# Side-chain replacements in a minibinder for glutathione S-transferase

An arginine stands out in the binding site of this glutathione S-transferase from Endopterygota. Its long side chain offers both a packing surface and hydrogen bonds, and a 91-residue minibinder folds the end of a helix around it. All structures and all changes in binding described here come from computation, and none has been checked by experiment.

Target sequence: MDLYYTPGSAPCSVVLLVAAALDIQLNLKELNLRGGEHLKPEFLKLNPQHTVPTLVDDGFALWESRAISRYLIAKYNNKELYPEDIKTRALIDQRLDFDLGTLYPRFGNFFYPQVFAGEPANQGLYRKIEEALDFFNSFLKGHKYAVGETLTLADLSLVATVSTMEAAGISLDSYPRVQEWFELVKSTTPGYEEANEKNLKKFKAIIKKSKEEL

Starting binder sequence: MSLAEKFFKKMDEVINEEVGVTNPSPKDKEFRKALYKFLYQFFGDDPEFKFDKDMKKYFAETYRKKKKVFEKKGLKAAKDSADLQIFDMYR

The predicted pose of the binder on its target:
């Protein structure tokens, strides 16, 4: 199976973390987004939305990191990361939608204009991030993981986002449950260092280079 | 001529060809400057970037979409929309 990806993308890290937790190997195909590789005809034939990550499994093309993750979990018959229990699954989906619709986009709206367009930090957008982290901190009350007491796809999605936010300089000091959860997930996620930390190292290098050019 | 100035000049050539305008209005010039700054900071600084046929098509489509935002909502809205376009590819 081929995975088209870029290092330092939280959505790409979600799929890499899932692959590590499933103990499967993906054929990693790095796209140079700054070189426009995602906009070339050969990639557009696979994904007309030109987004990363994109999976190709024997001619079956699939994008959206959380859809790819569910596909892999089902394909390899994993019952732990995305359990069949209706209520547990609904709570996992609720956290995935929070990540996709609230936490990650509020971070992205604040951060990426600064790095890629040289825009000044917007305090109003930063306050939206603070609100989202406060929500997540409250969701963790009485739970070790994002959903209950065991590692699920919800944690893998959220740890990719939170680790990227921390690498970008977003403070977690005001969110003690998020901090405790973050350390727990980092220490209990199979292959976390290989699947995520190498990509964060590249992300930090990109940020440092962007600041030096300004 | 700096790399940014070369990129901006080439962008004008690409956009003028696509739109068929040889003397853009003062408002269109202002919009173009903001758009080109964004595109340069992401693409034009990378050594593997080239003004090939596919990139010219992408820039022309980007110009049309963001000019529509500019005409409806003004320069700040068009800048904000362009700034977020790169983030939209991380899904």
């Amino acid at each position: 199976m081929d995975l088209y990806y870029t290092p330092g993308s939280a959505p790409c890290s979600v799929v890499l973390l899932v692959a590590a937790a499933l103990d499967i190997q993906l054929n990693l195909k790095e796209l140079n987004l700054r070189g426009g590789e995602h906009l070339k005809p050969e990639f557009l034939k696979l994904n007309p939305q030109h987004t990363v990550p994109t999976l190709v499994d024997d001619g079956f093309a699939l994008w959206e990191s959380r859809a790819i993750s569910r596909y892999l979990i089902a394909k390899y018959n994993n019952k732990e990361l995305y359990p069949e229990d209706i209520k547990t699954r609904a709570l996992i989906d609720q956290r995935l939608d929070f990540d996709l619709g609230t936490l990650y986009p509020r971070f992205g709206n604040f951060f990426y204009p600064q790095v890629f367009a040289g825009e000044p930090a917007n305090q109003g957008l930063y306050r939206k991030i603070e609100e989202a982290l406060d929500f997540f901190n409250s969701f963790l009350k009485g739970h070790k993981y994002a959903v209950g007491e065991t590692l699920t796809l919800a944690d893998l999605s959220l740890v990719a986002t939170v680790s990227t936010m921390e690498a970008a300089g977003i403070s977690l000091d005001s969110y003690p449950r998020v901090q405790e959860w973050f350390e727990l997930v980092k220490s209990t996620t199979p292959g976390y260092e290989e699947a995520n930390e190498k990509n964060l190292k590249k992300f930090k290098a990109i940020i440092k280079k962007s600041k030096e050019e300004l | 001529m700096s790399l940014a100035e070369k990129f901006f000049k080439k962008m004008d050539e690409v956009i003028n060809e696509e739109v068929g305008v040889t003397n853009p209005s003062p408002k269109d010039k202002e919009f173009r400057k903001a758009l080109y700054k964004f595109l340069y900071q992401f693409f034009g600084d990378d050594p593997e970037f080239k003004f090939d046929k596919d990139m010219k098509k992408y820039f022309a489509e980007t110009y049309r979409k963001k000019k529509k935002v500019f005409e409806k909502k003004g320069l700040k809205a068009a800048k904000d929309s362009a700034d977020l376009q790169i983030f939209d590819m991380y899904r």

The arginine is target R34, which meets binder helix 2. Binder helix 3 lies against target L39, K40 and P41, while helix 4 and the tail reach from target F116 and Y112 toward V52 and E64. Each design is compared with the baseline, the best sequence up to that point.

## 1. M55E

With M55E, computed binding goes down sharply. In the baseline, this helix 3 methionine rests against target L39, whereas the glutamate design has no reliable bound structure. A charged group is probably a poor partner for leucine's hydrocarbon surface. M55 stays.

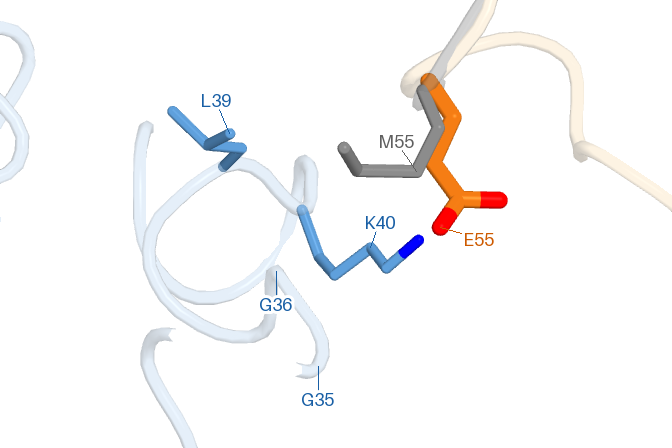
M55E laid onto the earlier design's pose, with the old side chain gray, the new one orange and target G35, G36, L39 and K40 blue. Each close-up shows one of several predicted models, with close polar atoms joined by dashes; only those that persist from model to model count as bonds in the text.

## 2. D45Q

Computed binding goes up with D45Q. The aspartate, in the loop after helix 2, holds a negative charge close to target E213. Neutral glutamine only grazes that residue, and binder F43 gains packing against target L39. Relief of an uncompensated repulsion is a plausible cause. D45Q enters the baseline.

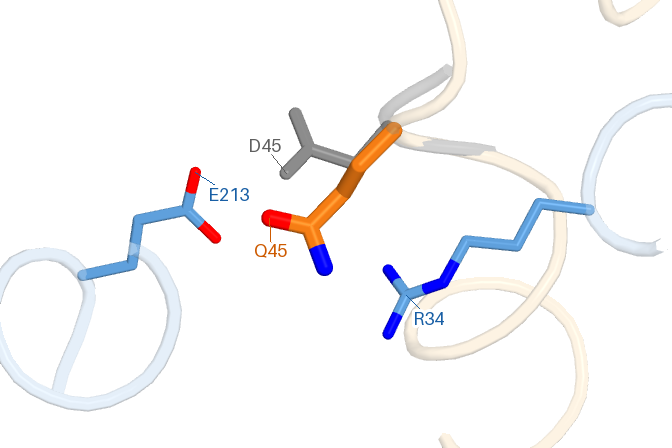
D45Q beside target R34 and E213.

## 3. F42V

F42V sends computed binding far down. The phenylalanine, on helix 2, fits against target L33, R34 and F116, bridging separate stretches of the target chain. The valine design cannot be placed with confidence, so its contacts are unknown, but valine is probably too small to span that space. F42 is retained.

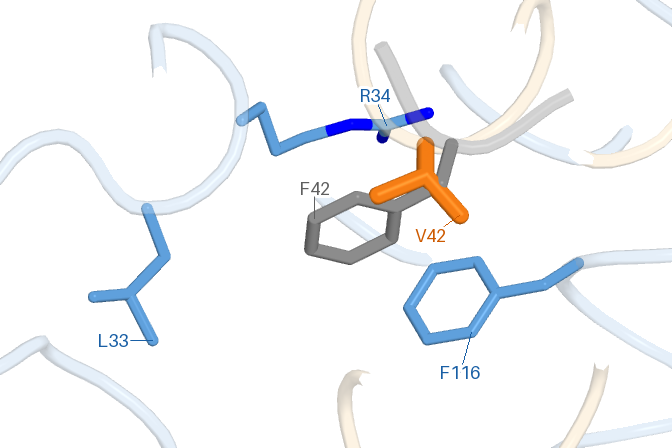
F42V with target L33, R34 and F116.

## 4. R91Y

When R91Y replaces the binder's last residue, computed binding goes down. Arginine lies against target T51, forms a salt bridge with E64 and makes backbone hydrogen bonds with V52 and S65. Tyrosine instead settles against target Y104.

Its neighbours suffer too: binder M89 loses its backbone hydrogen bond with target V52, and binder Y90 loses packing against P11 and V52. The arginine appears to hold the whole tail in position, and it remains in the baseline.

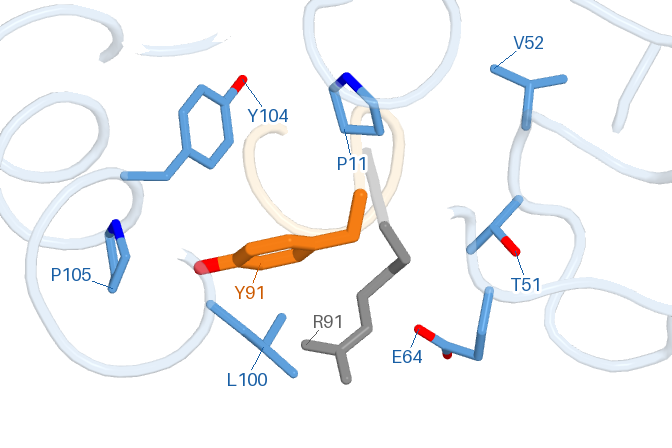
R91Y among target T51, V52, E64 and Y104.

## 5. F38V

The replacement F38V moves computed binding up. Phenylalanine at this helix 2 position has no persistent contact with the target, and valine only brushes target A117. Elsewhere, binder Y90 loses its packing against target Y104. These contacts do not explain the gain. F38V is carried forward with D45Q.

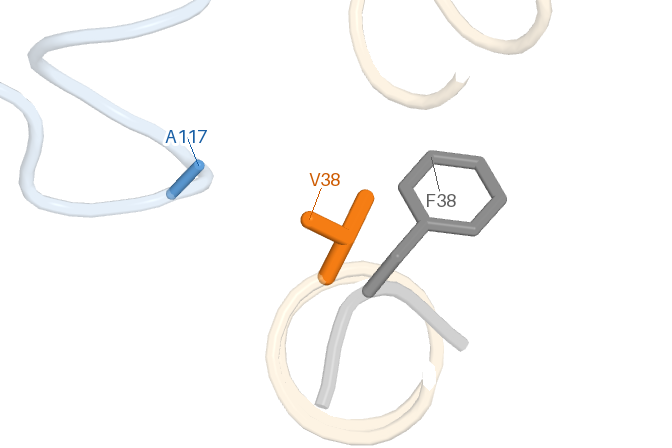
F38V near target A117.

## 6. R91M

Computed binding goes down for R91M. Like tyrosine, methionine rests on target Y104 and gives up the terminal arginine's bonds to E64, V52 and S65. Binder M89 again loses its hydrogen bond with target V52. Binder Y90 exchanges target P11 for F116, and binder Q41 shifts from F116 to A117.

An aromatic and a flexible hydrophobic side chain both lose the same polar network, which suggests that arginine's charged tip matters more than bulk. The baseline keeps R91.

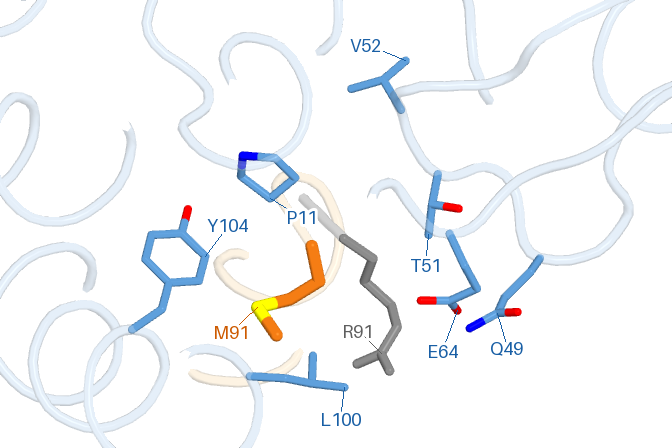
R91M with target T51, V52, E64 and Y104.

## 7. D83A

D83A takes computed binding up by a large margin. The helix 4 aspartate sits against target P113, close to the negative charge of E119. Alanine keeps the proline contact without the charge. New packing also appears between binder F43 and target H38, binder K79 and target A117, and binder D80 and target P113, although F43 leaves target G36.

A small nonpolar group probably suits the proline surface and lets the helix settle with less repulsion. D83A joins the baseline.

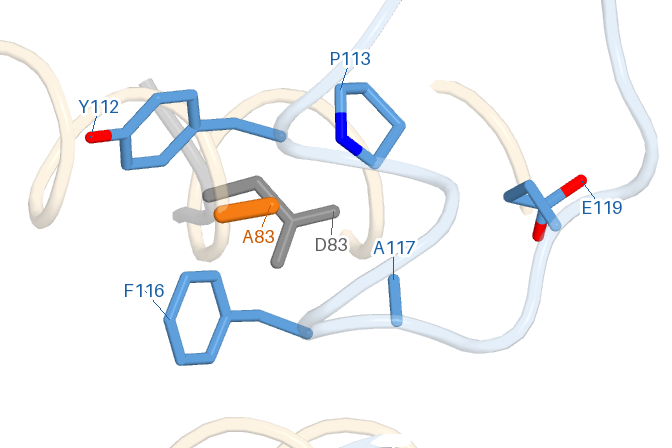
D83A facing target Y112, P113, F116, A117 and E119.

## 8. Q41R

Q41R leaves computed binding about level. In the current baseline, this helix 2 glutamine touches target F116 and L214 and hydrogen-bonds to the backbone of S210. Arginine loses the L214 and S210 contacts but keeps F116, along with the hydrogen bond from its own backbone to target R34. The shared contacts may be the more important ones. Q41 stays.

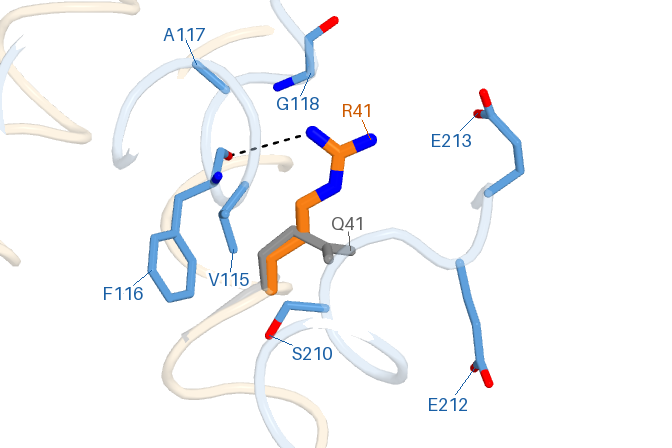
Q41R near target F116, A117, S210 and E213.

## 9. D80I

Computed binding is essentially unchanged by D80I. Both side chains reach target P113 from helix 4, and isoleucine removes a negative charge near target E119. Binder L84 takes over a P113 contact from A83, while binder F49 and K76 gain packing against target G35 and E119, respectively. The contacts leave it unclear why removing this charge brings no benefit, and the replacement is set aside.

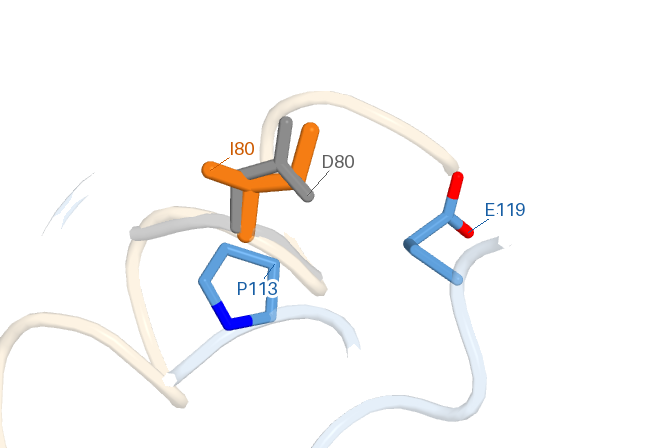
D80I beside target P113 and E119.

## 10. K79R

With K79R, computed binding holds steady. Lysine and arginine at this helix 4 position each lie against target A117 and form a salt bridge with E119. Either long, positive side chain seems able to do the job, and the baseline retains lysine.

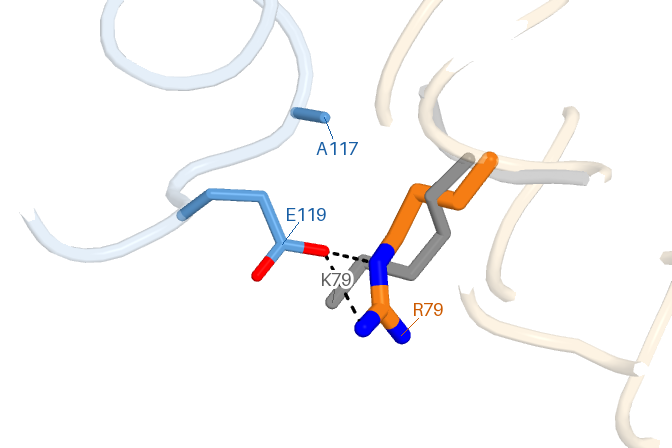
K79R with target A117 and E119.

## 11. D46N

D46N makes no appreciable difference to computed binding. The loop aspartate hydrogen-bonds to target N32 and leans on R34. Asparagine keeps only the R34 contact, and binder D54 loses its packing against target P41. Neither the negative charge nor the N32 bond appears essential here. D46 remains.

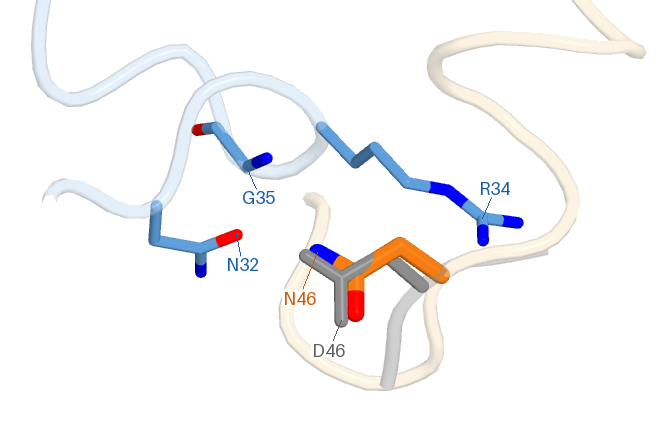
D46N next to target N32, R34 and G35.

## 12. Y40K

Computed binding stays about the same with Y40K. The helix 2 tyrosine only skims target E213, and lysine finds no lasting partner. Elsewhere, the gains include a hydrogen bond from binder Q45 to target E213, while binder F43 loses target H38 and L39 and binder E48 loses its bond to N32. Position 40 looks peripheral, and these shifts may balance out. The replacement is not kept.

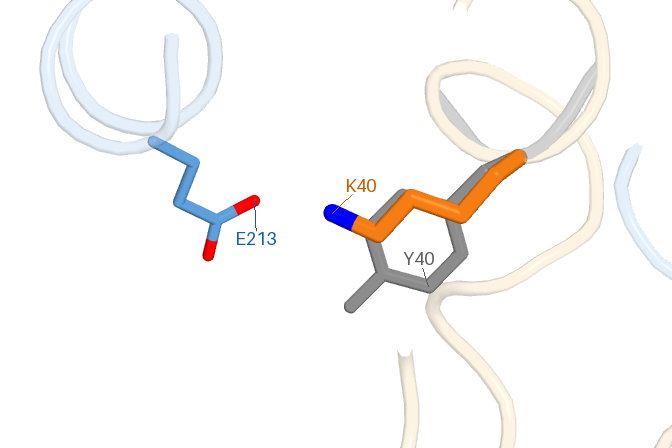
Y40K and target E213.

## 13. Y90L

Y90L brings computed binding down. In the binder's tail, tyrosine occupies a pocket lined by target T6, S9, P11, L33, V52 and Y112. Leucine reaches only S9 and P11. Binder D46 and E48 also lose their hydrogen bonds to target N32, and D46 leaves R34, although binder F42 gains a backbone hydrogen bond to that arginine. The smaller side chain probably underfills the pocket, and Y90 stays.

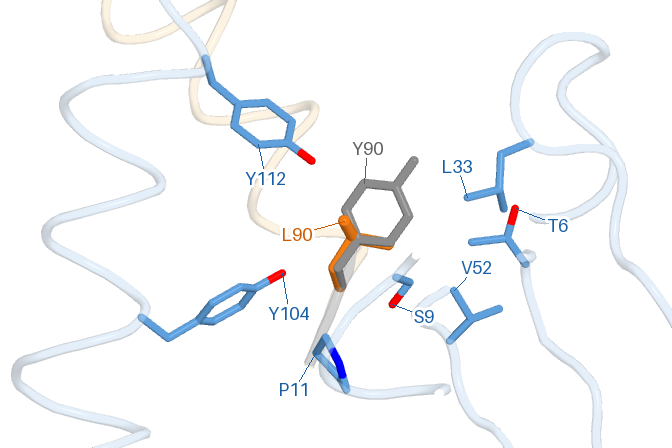
Y90L among target T6, S9, P11, L33, V52, Y104 and Y112.

## 14. D46S

For D46S, computed binding is about the same as the baseline's. Serine, like asparagine, maintains the loop's contact with target R34 and drops the hydrogen bond to N32. This position seems to tolerate a range of small polar side chains. The baseline is unchanged.

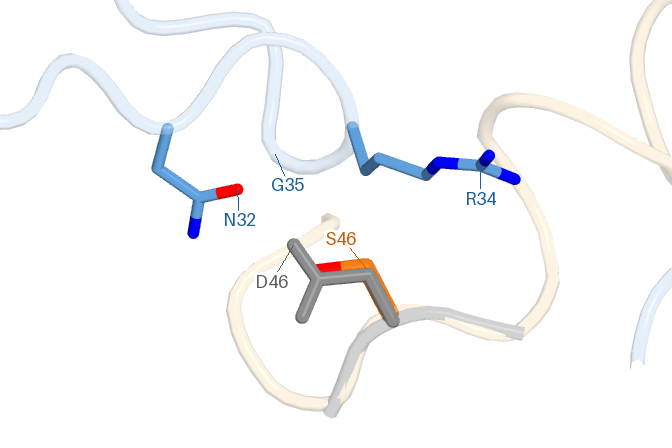
D46S with target N32, R34 and G35.

## 15. Q45E

Q45E has no clear effect on computed binding. The loop glutamine rests against target E213. Glutamate restores a negative charge there but also forms a salt bridge with target K209. Binder F43 loses its packing against target H38 and L39, and binder A83 loses P113.

The salt bridge, which the starting aspartate lacks, may offset the repulsion. That would explain why glutamate matches glutamine while the shorter acid falls behind. Q45 is retained.

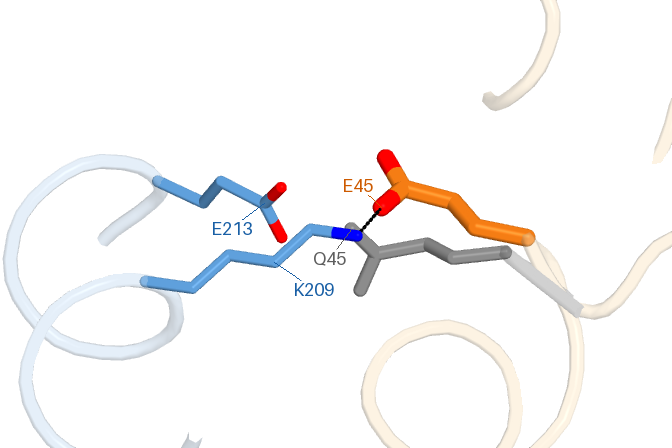
Q45E near target K209 and E213.

## The final design

The best design carries F38V+D45Q+D83A. Its computed binding is far above that of the start, and its interface is predicted with confidence.

Final binder sequence: MSLAEKFFKKMDEVINEEVGVTNPSPKDKEFRKALYKVLYQFFGQDPEFKFDKDMKKYFAETYRKKKKVFEKKGLKAAKDSAALQIFDMYR

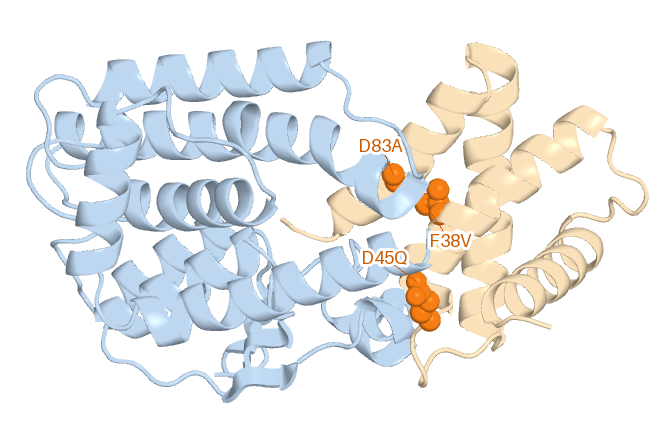
The whole final complex, with the target pale blue, the binder pale orange and the side chains changed by F38V+D45Q+D83A as orange spheres.

## What this target wants from a binder

The predictions favor a large aromatic at binder position 42 against target L33, R34 and F116, and a hydrophobic side chain at 55 against L39. In the tail, they favor tyrosine at 90 to fill its pocket and arginine at 91 to pair with target E64 and support the backbone bonds to V52 and S65.

Around these anchors, computed binding prefers alanine to aspartate at 83, glutamine or glutamate to aspartate at 45, and, for unclear reasons, valine to phenylalanine at 38. Position 79 accepts lysine or arginine, and positions 40, 41, 46 and 80 tolerate the replacements tried.

The predictions argue against swapping the aromatics at 42 and 90 for smaller aliphatic residues, placing an acid at 55, or making 91 hydrophobic. Acids near target E119 and E213 are best judged individually, since replacing aspartate raises computed binding at binder positions 45 and 83 but leaves it level at 80.